The target is the NAD binding domain of 6-phosphogluconate dehydrogenase from Lentzea.

Target sequence: MSHDVIVIGLGDLGGAAAHRLAARGLRVLGLDSRSQAELPSSDDAFRAGADLRFEETVIDFHVEPSGTGARVLTRSSTHTAPLLVICAGSDARSLLL

Starting minibinder sequence: SPDEIEADPDDYEPPPAGSKLAFLREVGESDEDFLDGQMRFVDLNVPTGPLLLVIFIYPFADEAERAEVARRFKALGFIVIRFRR

The predicted pose of the binder on its target:
């Protein structure tokens, strides 16, 4: 299934972002390395229909060669979407820096 | 910042299709203000066609740290959008 947006990090800000995006009708994929029990702020996004993948660690991202989206690499999968929201705290620096 | 484009969200013209856009949190910005700006950024750009959008939520410690991230996005070919206050 295709997604419109990938949200990396489902803490307080990421969960809220995922919720607002899903409420706007976007197909949201949320990714976080933590368990669902550790991320209660993601519950509203889940109820709004976001596709939330817990315990799935993001390793890297890059622009697709075609220029049509971001490719997000996790330990278990590869995902693409044209919108990327990076909500990881100190770990977000390592994805860019 | 020379690495960012200031834009008026009330008079906004999205870049051409195929553009890569980045939106960064302001230093000291509250969570709610950033979420509102993020949604504004999405609303203004998503209907215009195939764009790559990146929103970077990191709460920067100071303007120097934020400027370095903006520089890195620009070096990667992104147009870094900053909304006029």
């Amino acid at each position: 299934m295709s997604h419109d947006v990938i949200v990396i990090g489902l803490g307080d800000l990421g969960g809220a972002a995922a919720h607002r995006l899903a409420a706007r009708g976007l197909r949201v994929l949320g990714l976080d390395s933590r368990s669902q029990a550790e991320l209660p702020s993601s519950d509203d996004a889940f109820r709004a229909g976001a596709d939330l993948r817990f315990e799935e660690t993001v390793i890297d991202f890059h622009v697709e060669p075609s220029g049509t989206g971001a490719r997000v690499l996790t330990r278990s999968s590869t995902h693409t979407a044209p919108l990327l929201v990076i909500c990881a705290g100190s770990d977000a620096r390592s994805l860019l820096l | 910042s020379p690495d960012e484009i200031e834009a008026d969200p009330d008079d906004y013209e999205p870049p051409p299709a195929g553009s890569k856009l980045a939106f960064l949190r302001e230093v000291g910005e509250s969570d709610e203000d950033f979420l509102d700006g993020q949604m504004r950024f999405v609303d203004l750009n998503v209907p215009t066609g195939p764009l790559l959008l990146v929103i970077f939520i990191y709460p920067f410690a100071d303007e120097a740290e934020r400027a370095e991230v903006a520089r890195r996005f620009k070096a990667l070919g992104f147009i870094v959008i900053r909304f006029r206050r």

All structures and binding outcomes here are computed predictions, not measurements.

## Design 1: L52I

Is the binder's L52I variant better, worse or the same for binding the target, with the starting design as the baseline?

Prediction: Worse. Binder L52, in strand 3, rests against target G69, A70 and P82. Isoleucine keeps G69 but trades the others for V63 and G67. Its branch close to the backbone may suit this spot poorly.

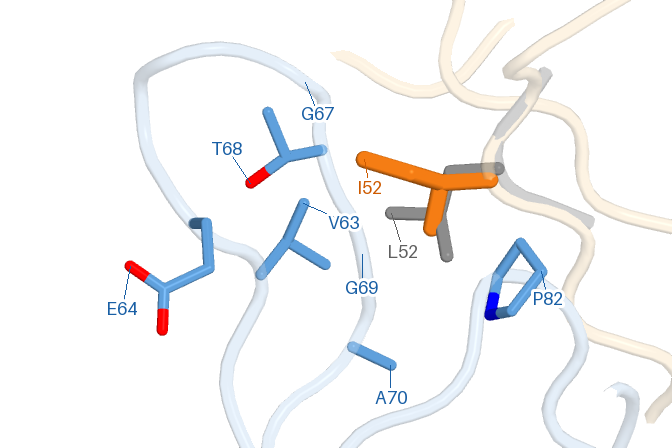
L52I near target V63, G69 and P82, with the old side chain gray, the new one orange and target residues blue. Here and below, any dashes link polar atoms that lie close in one sampled model; the text goes by what most predictions agree on, which may be fewer bonds.

## Design 2: L52V

If the L52V variant were built, would it beat the baseline at binding?

Prediction: Probably not; it would fall short. Valine gives up leucine's packing and only grazes target P82 and L84, while binder F56 loses target I86. Like isoleucine, valine branches early, suggesting a shared problem of shape.

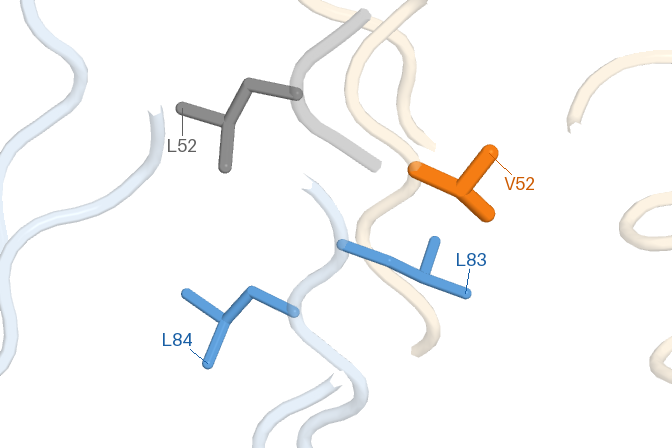
L52V near target L83 and L84, with the old binder laid onto the new pose.

## Design 3: I57V, E65R

Is complex formation favoured or disfavoured by I57V with E65R?

Prediction: Strongly disfavoured. Binder loop residue I57 contacts target L13, I86 and C87 and shares a backbone hydrogen bond with I86; valine merely brushes I86. In helix 2, E65R removes a salt bridge to target R93 and may repel it. The binder shifts, and either replacement could be responsible.

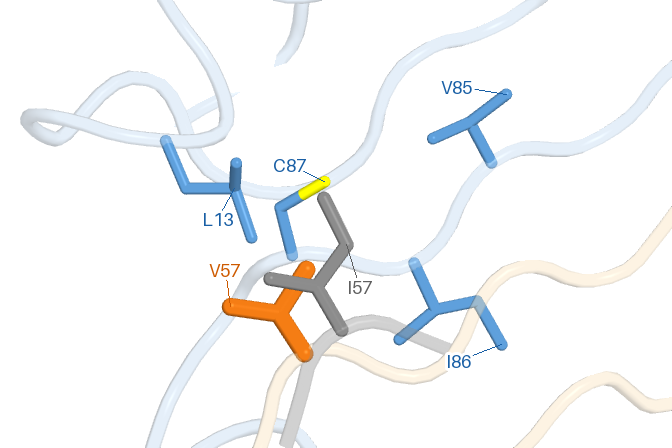
I57V beside target L13, I86 and C87.

## Design 4: D31W, I55M, I57L

Does the D31W, I55M, I57L variant bind better than the baseline, worse or the same?

Prediction: Far worse. In the baseline, binder D31 and I57 touch target L13, while I55 hydrogen-bonds to the backbone of target L84 and I86, pairing the two proteins' strands. The variant cannot be placed reliably, so contacts cannot identify the cause.

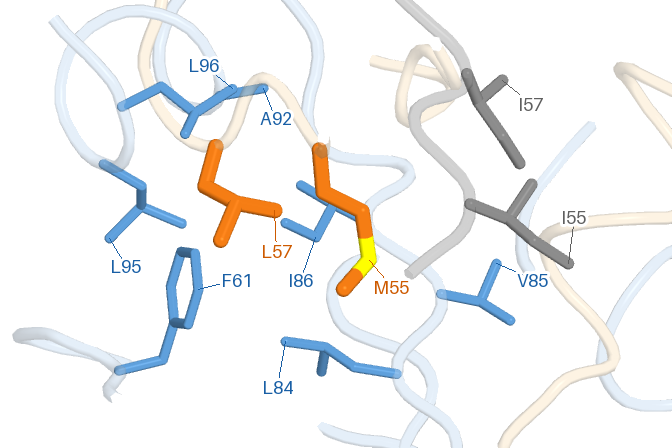
I57L and I55M near target L84, V85 and I86, with the variant laid onto the baseline pose.

## Design 5: R72I, F78T

Would a binder built with R72I and F78T beat the baseline?

Prediction: Probably not; it would fall far short. Binder R72 lies against target L97, and F78 against target V63. The shorter replacements may not reach these hydrophobic partners, although the variant's position is too uncertain to tell.

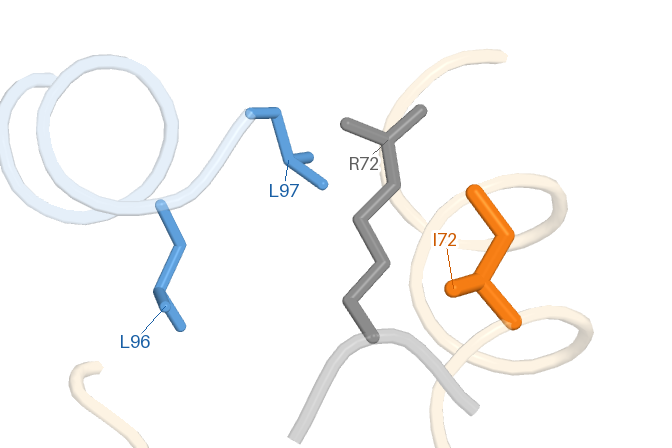
R72I near target L96 and L97, with the variant laid onto the baseline pose.

## Design 6: D31G, E32P, L35F

Do D31G, E32P and L35F together favour or disfavour the complex?

Prediction: They strongly disfavour it. In binder helix 1, D31 touches target L13, E32 forms a salt bridge with target R20, and L35 nestles among target L13, A16, A17 and R20. No dependable arrangement emerges for the variant. Glycine and proline may destabilise the helix, and phenylalanine may crowd the interface.

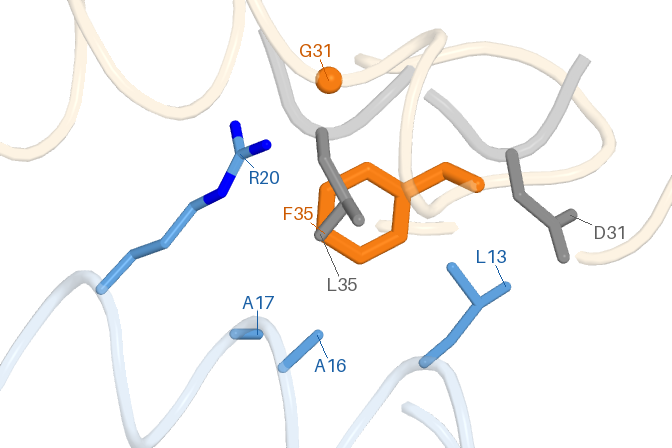
L35F and D31G near target L13, A16, A17 and R20, with the variant laid onto the baseline pose.

## Design 7: L51M, L52M, F78I

Is binding better, worse or the same with L51M, L52M and F78I?

Prediction: About the same, so the baseline stays. Binder position 51 remains marginal, near target P82. M52 exchanges leucine's packing for a light touch on P82, and I78 only skims target V63, where phenylalanine sits firmly. These thinner contacts do not explain the even result.

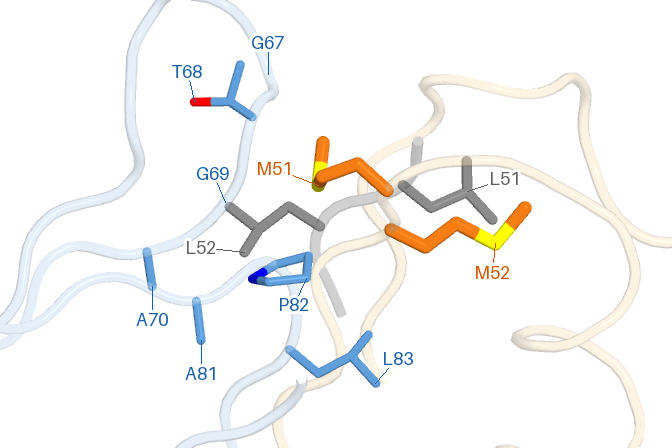
L52M and L51M near target T68, G69 and P82.

## Design 8: F78S

Assuming the F78S variant were built, would it outdo the baseline?

Prediction: Probably not; it would fall far short. Small, polar serine replaces the binder ring that meets target V63, and no reliable placement remains. Since isoleucine is tolerated in design 7, this loop position probably needs hydrophobic bulk, whether for the interface or the binder's own fold.

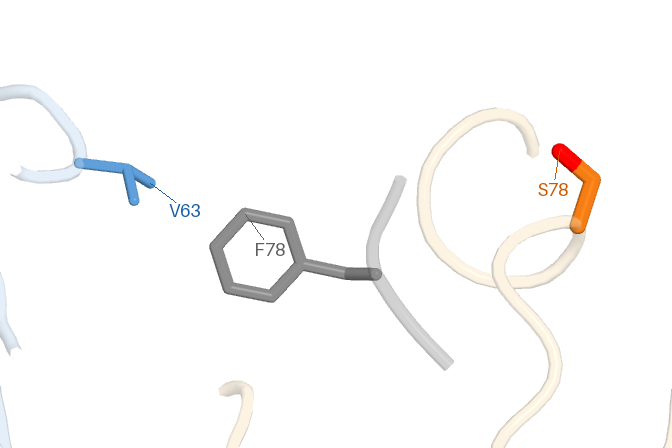
F78S near target V63, with the variant laid onto the baseline pose.

## Design 9: L52P, F56V

Is complex formation favoured or disfavoured by L52P with F56V?

Prediction: Favoured, and this becomes the baseline. Binder P52 keeps target G69 and exchanges A70 and P82 for V63. Binder V56 retains target L96 but gives up I86 and A92. Meanwhile, binder I55 gains target L83, and binder Y58 and V69 gain L96. Smaller side chains may let neighbours settle closer, though neither replacement is tested alone.

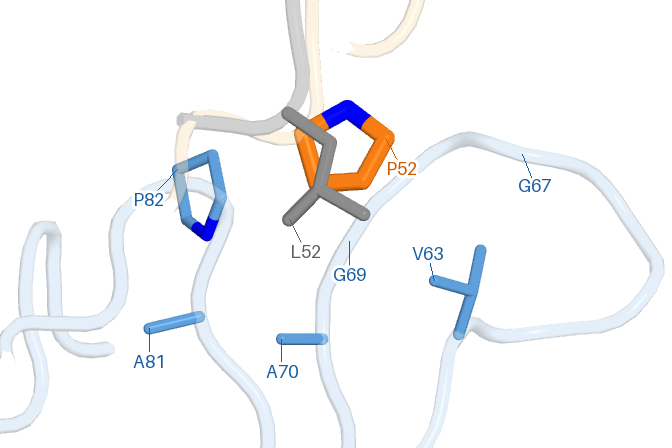
L52P near target V63, G69 and P82.

## Design 10: I55M, R72W

Is the I55M, R72W variant better, worse or the same as this baseline?

Prediction: Far worse. Binder I55 lies against target L83 and V85 within the strand pairing, while R72 touches target L97 and hydrogen-bonds to its backbone. The variant's placement is unreliable. Methionine may support the strand less well, and tryptophan may not reproduce arginine's hydrogen bond.

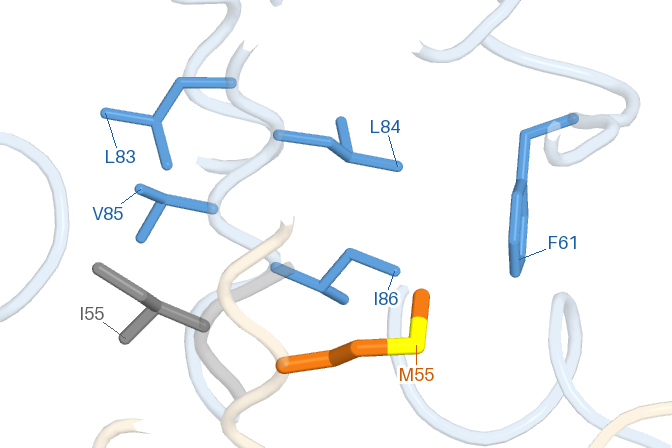
I55M beside target L83, L84, V85 and I86.

## Design 11: V69K

If built, would the V69K variant bind better than the baseline?

Prediction: Probably not; it would fall far short. V69, in binder helix 2, sits against target L96 and L97, whereas lysine scarcely reaches R93 and L97. The binder shifts, and its L53 loses a backbone hydrogen bond to target P82. A charge probably fits this leucine patch badly.

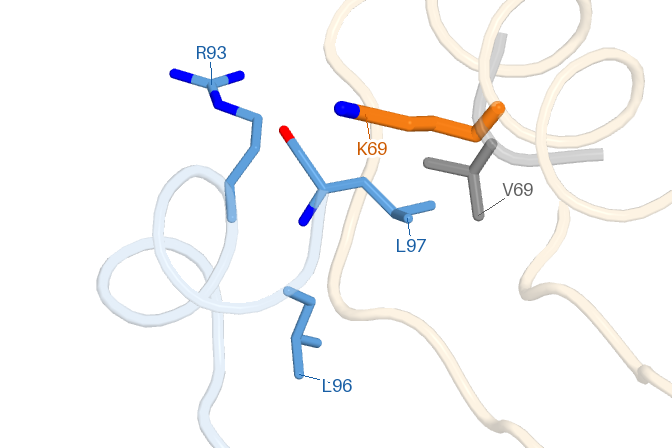
V69K near target R93, L96 and L97.

## Design 12: L53F, Y58D

Do L53F and Y58D favour or disfavour binding?

Prediction: They disfavour it. Binder F53 keeps its contact with target L83 and its backbone bond to L84, but loses the bond to P82. Binder D58 abandons tyrosine's contacts with target R93 and L96, touching C87 and hydrogen-bonding to the A88 and G89 backbone instead. The new polar bonds may not repay those losses.

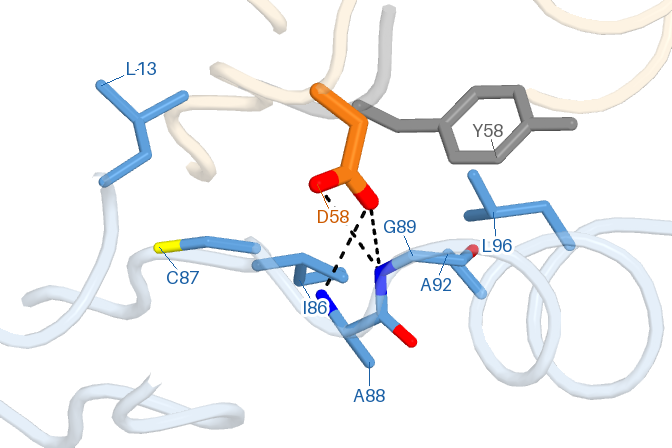
Y58D near target C87, A88, G89 and L96.

## Design 13: Q38M

Does Q38M leave binding better, worse or the same?

Prediction: Better, and the replacement joins the baseline. Q38, in binder helix 1, hardly meets target A17, L21 and V85. Methionine settles against A17 and L21, probably because a flexible, nonpolar side chain suits this hydrophobic surface better than an amide does.

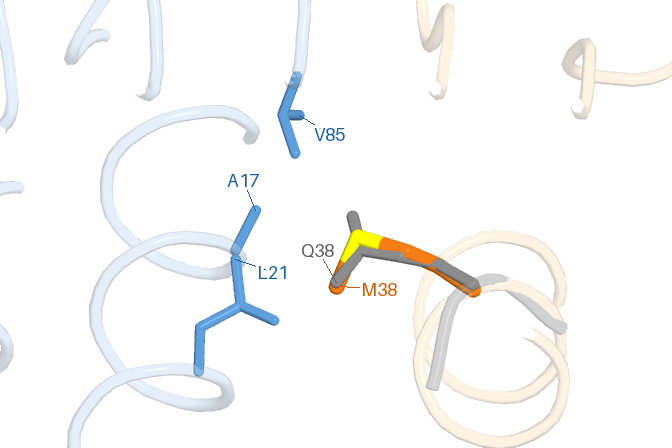
Q38M beside target A17, L21 and V85.

## Design 14: K20Y, V54I

Would a variant carrying K20Y and V54I beat the baseline?

Prediction: Probably not; they would be about even, and neither replacement is kept. Binder Y20 leans on target V63 and G67, where lysine only grazes V63. Binder position 54 stays in faint contact around target L84 and I86. Binder V42 loses target L21, which may offset the gain.

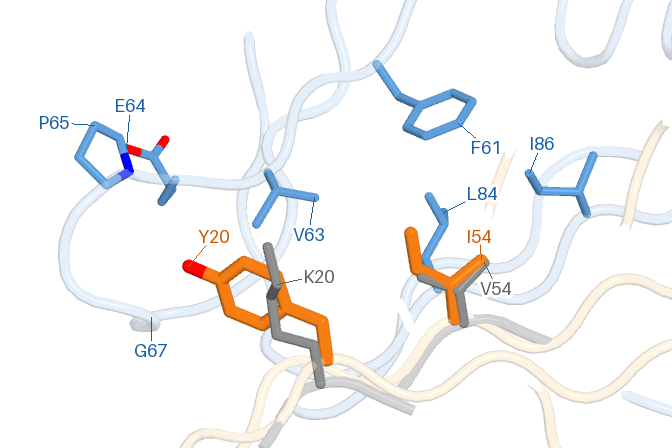
K20Y and V54I near target F61, V63, G67, L84 and I86.

## Design 15: P52Q, I55K

Is the complex favoured or disfavoured by P52Q with I55K?

Prediction: Strongly disfavoured. Binder Q52 keeps target G69 but loses proline's contacts with V63 and G67. Binder K55 preserves the backbone pairing and contact with target V85, yet loses L83. Polar groups on these hydrophobic surfaces are a likely cost, though their shares cannot be separated.

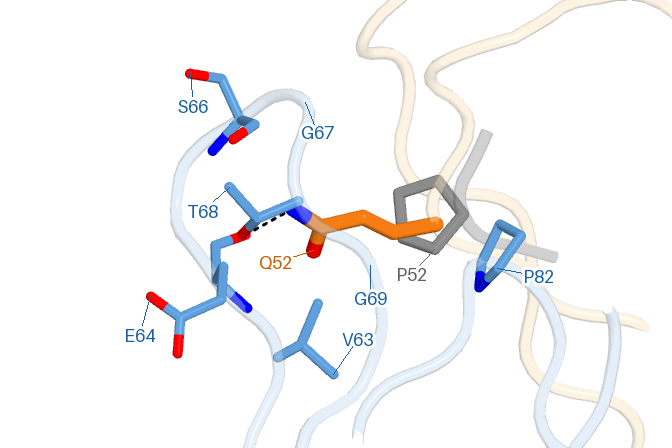
P52Q near target V63, G67 and G69.

## Design 16: L51E, P52L, I57G

Is the L51E, P52L, I57G variant better, worse or the same for binding?

Prediction: Better, and it becomes the baseline. Binder position 51 moves from target P82 to G67, while the restored L52 covers target V63, G69, A70 and P82. Binder G57 sheds isoleucine's packing but keeps the backbone bond to target I86. Binder F34 and M38 now reach target L13 and V85 respectively, both former partners of I57. Glycine may make room for helix 1, but the gain belongs to the combination.

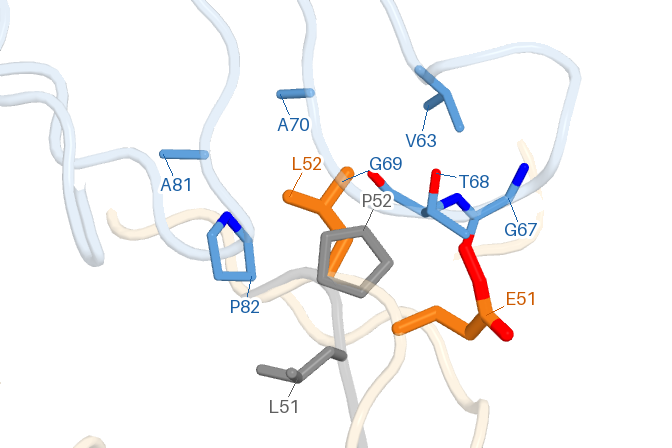
P52L and L51E near target V63, G67, A70 and P82.

## Design 17: G57K

Assuming the G57K variant were built, would it beat the baseline?

Prediction: Probably not; it would fall far short. Lysine keeps the backbone bond to target I86, adds contact with L13, I86 and C87, and hydrogen-bonds to the C87 backbone. Elsewhere, binder E51 loses target G67 and binder E68 loses target L97. Contacts alone do not explain so large a drop; partly burying a charge may be the cost.

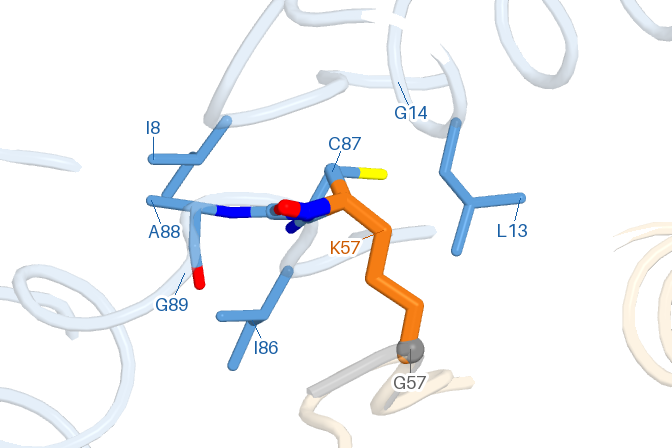
G57K near target L13, I86 and C87.

## What does this target want from a binder?

Design 16 is the best overall and is predicted to bind far better than the start, from which it differs by Q38M, L51E, F56V and I57G.

Its sequence: SPDEIEADPDDYEPPPAGSKLAFLREVGESDEDFLDGMMRFVDLNVPTGPELLVIVGYPFADEAERAEVARRFKALGFIVIRFRR

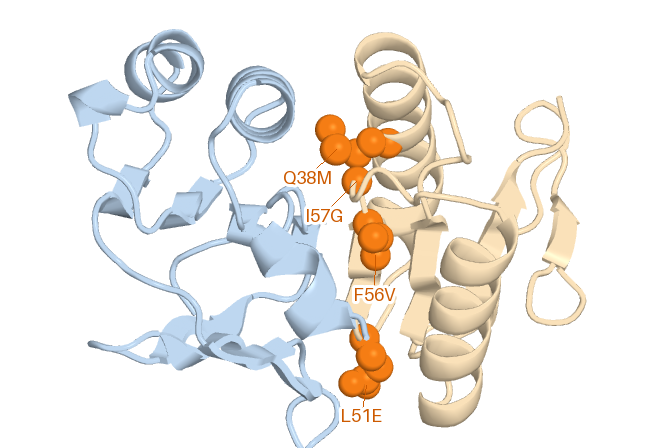
The whole final complex, with the target pale blue, the binder pale orange and side chains that differ from the start as orange spheres.

The predictions favour a binder that pairs its backbone at L53, I55 and G57 with target P82, L84 and I86. Along that strand, they favour leucine at 53 and isoleucine at 55. At 52, leucine beats isoleucine and valine, while proline and methionine work in combinations. The small V56 and G57 are likewise supported only in combinations.

On one flank, the favoured design sets nonpolar binder L35, M38 and M39 against the target helix spanning L13 to R24, with acidic binder E32, D36 and D43 meeting target R20 and R24. On the other, binder Y58, V69 and F73 cover the target's L96 and L97 patch, and binder E65 pairs with target R93. Binder position 78 does best with a hydrophobic side chain near target V63.

The clearest things to avoid, each predicted to be very costly alone, are lysine at binder 57 or 69 and serine at 78. Combined replacements also caution against lysine or methionine at 55, charge reversal at 65 and helix breakers in helix 1. Added contacts do not reliably improve predicted binding; their chemistry has to suit the surface they meet.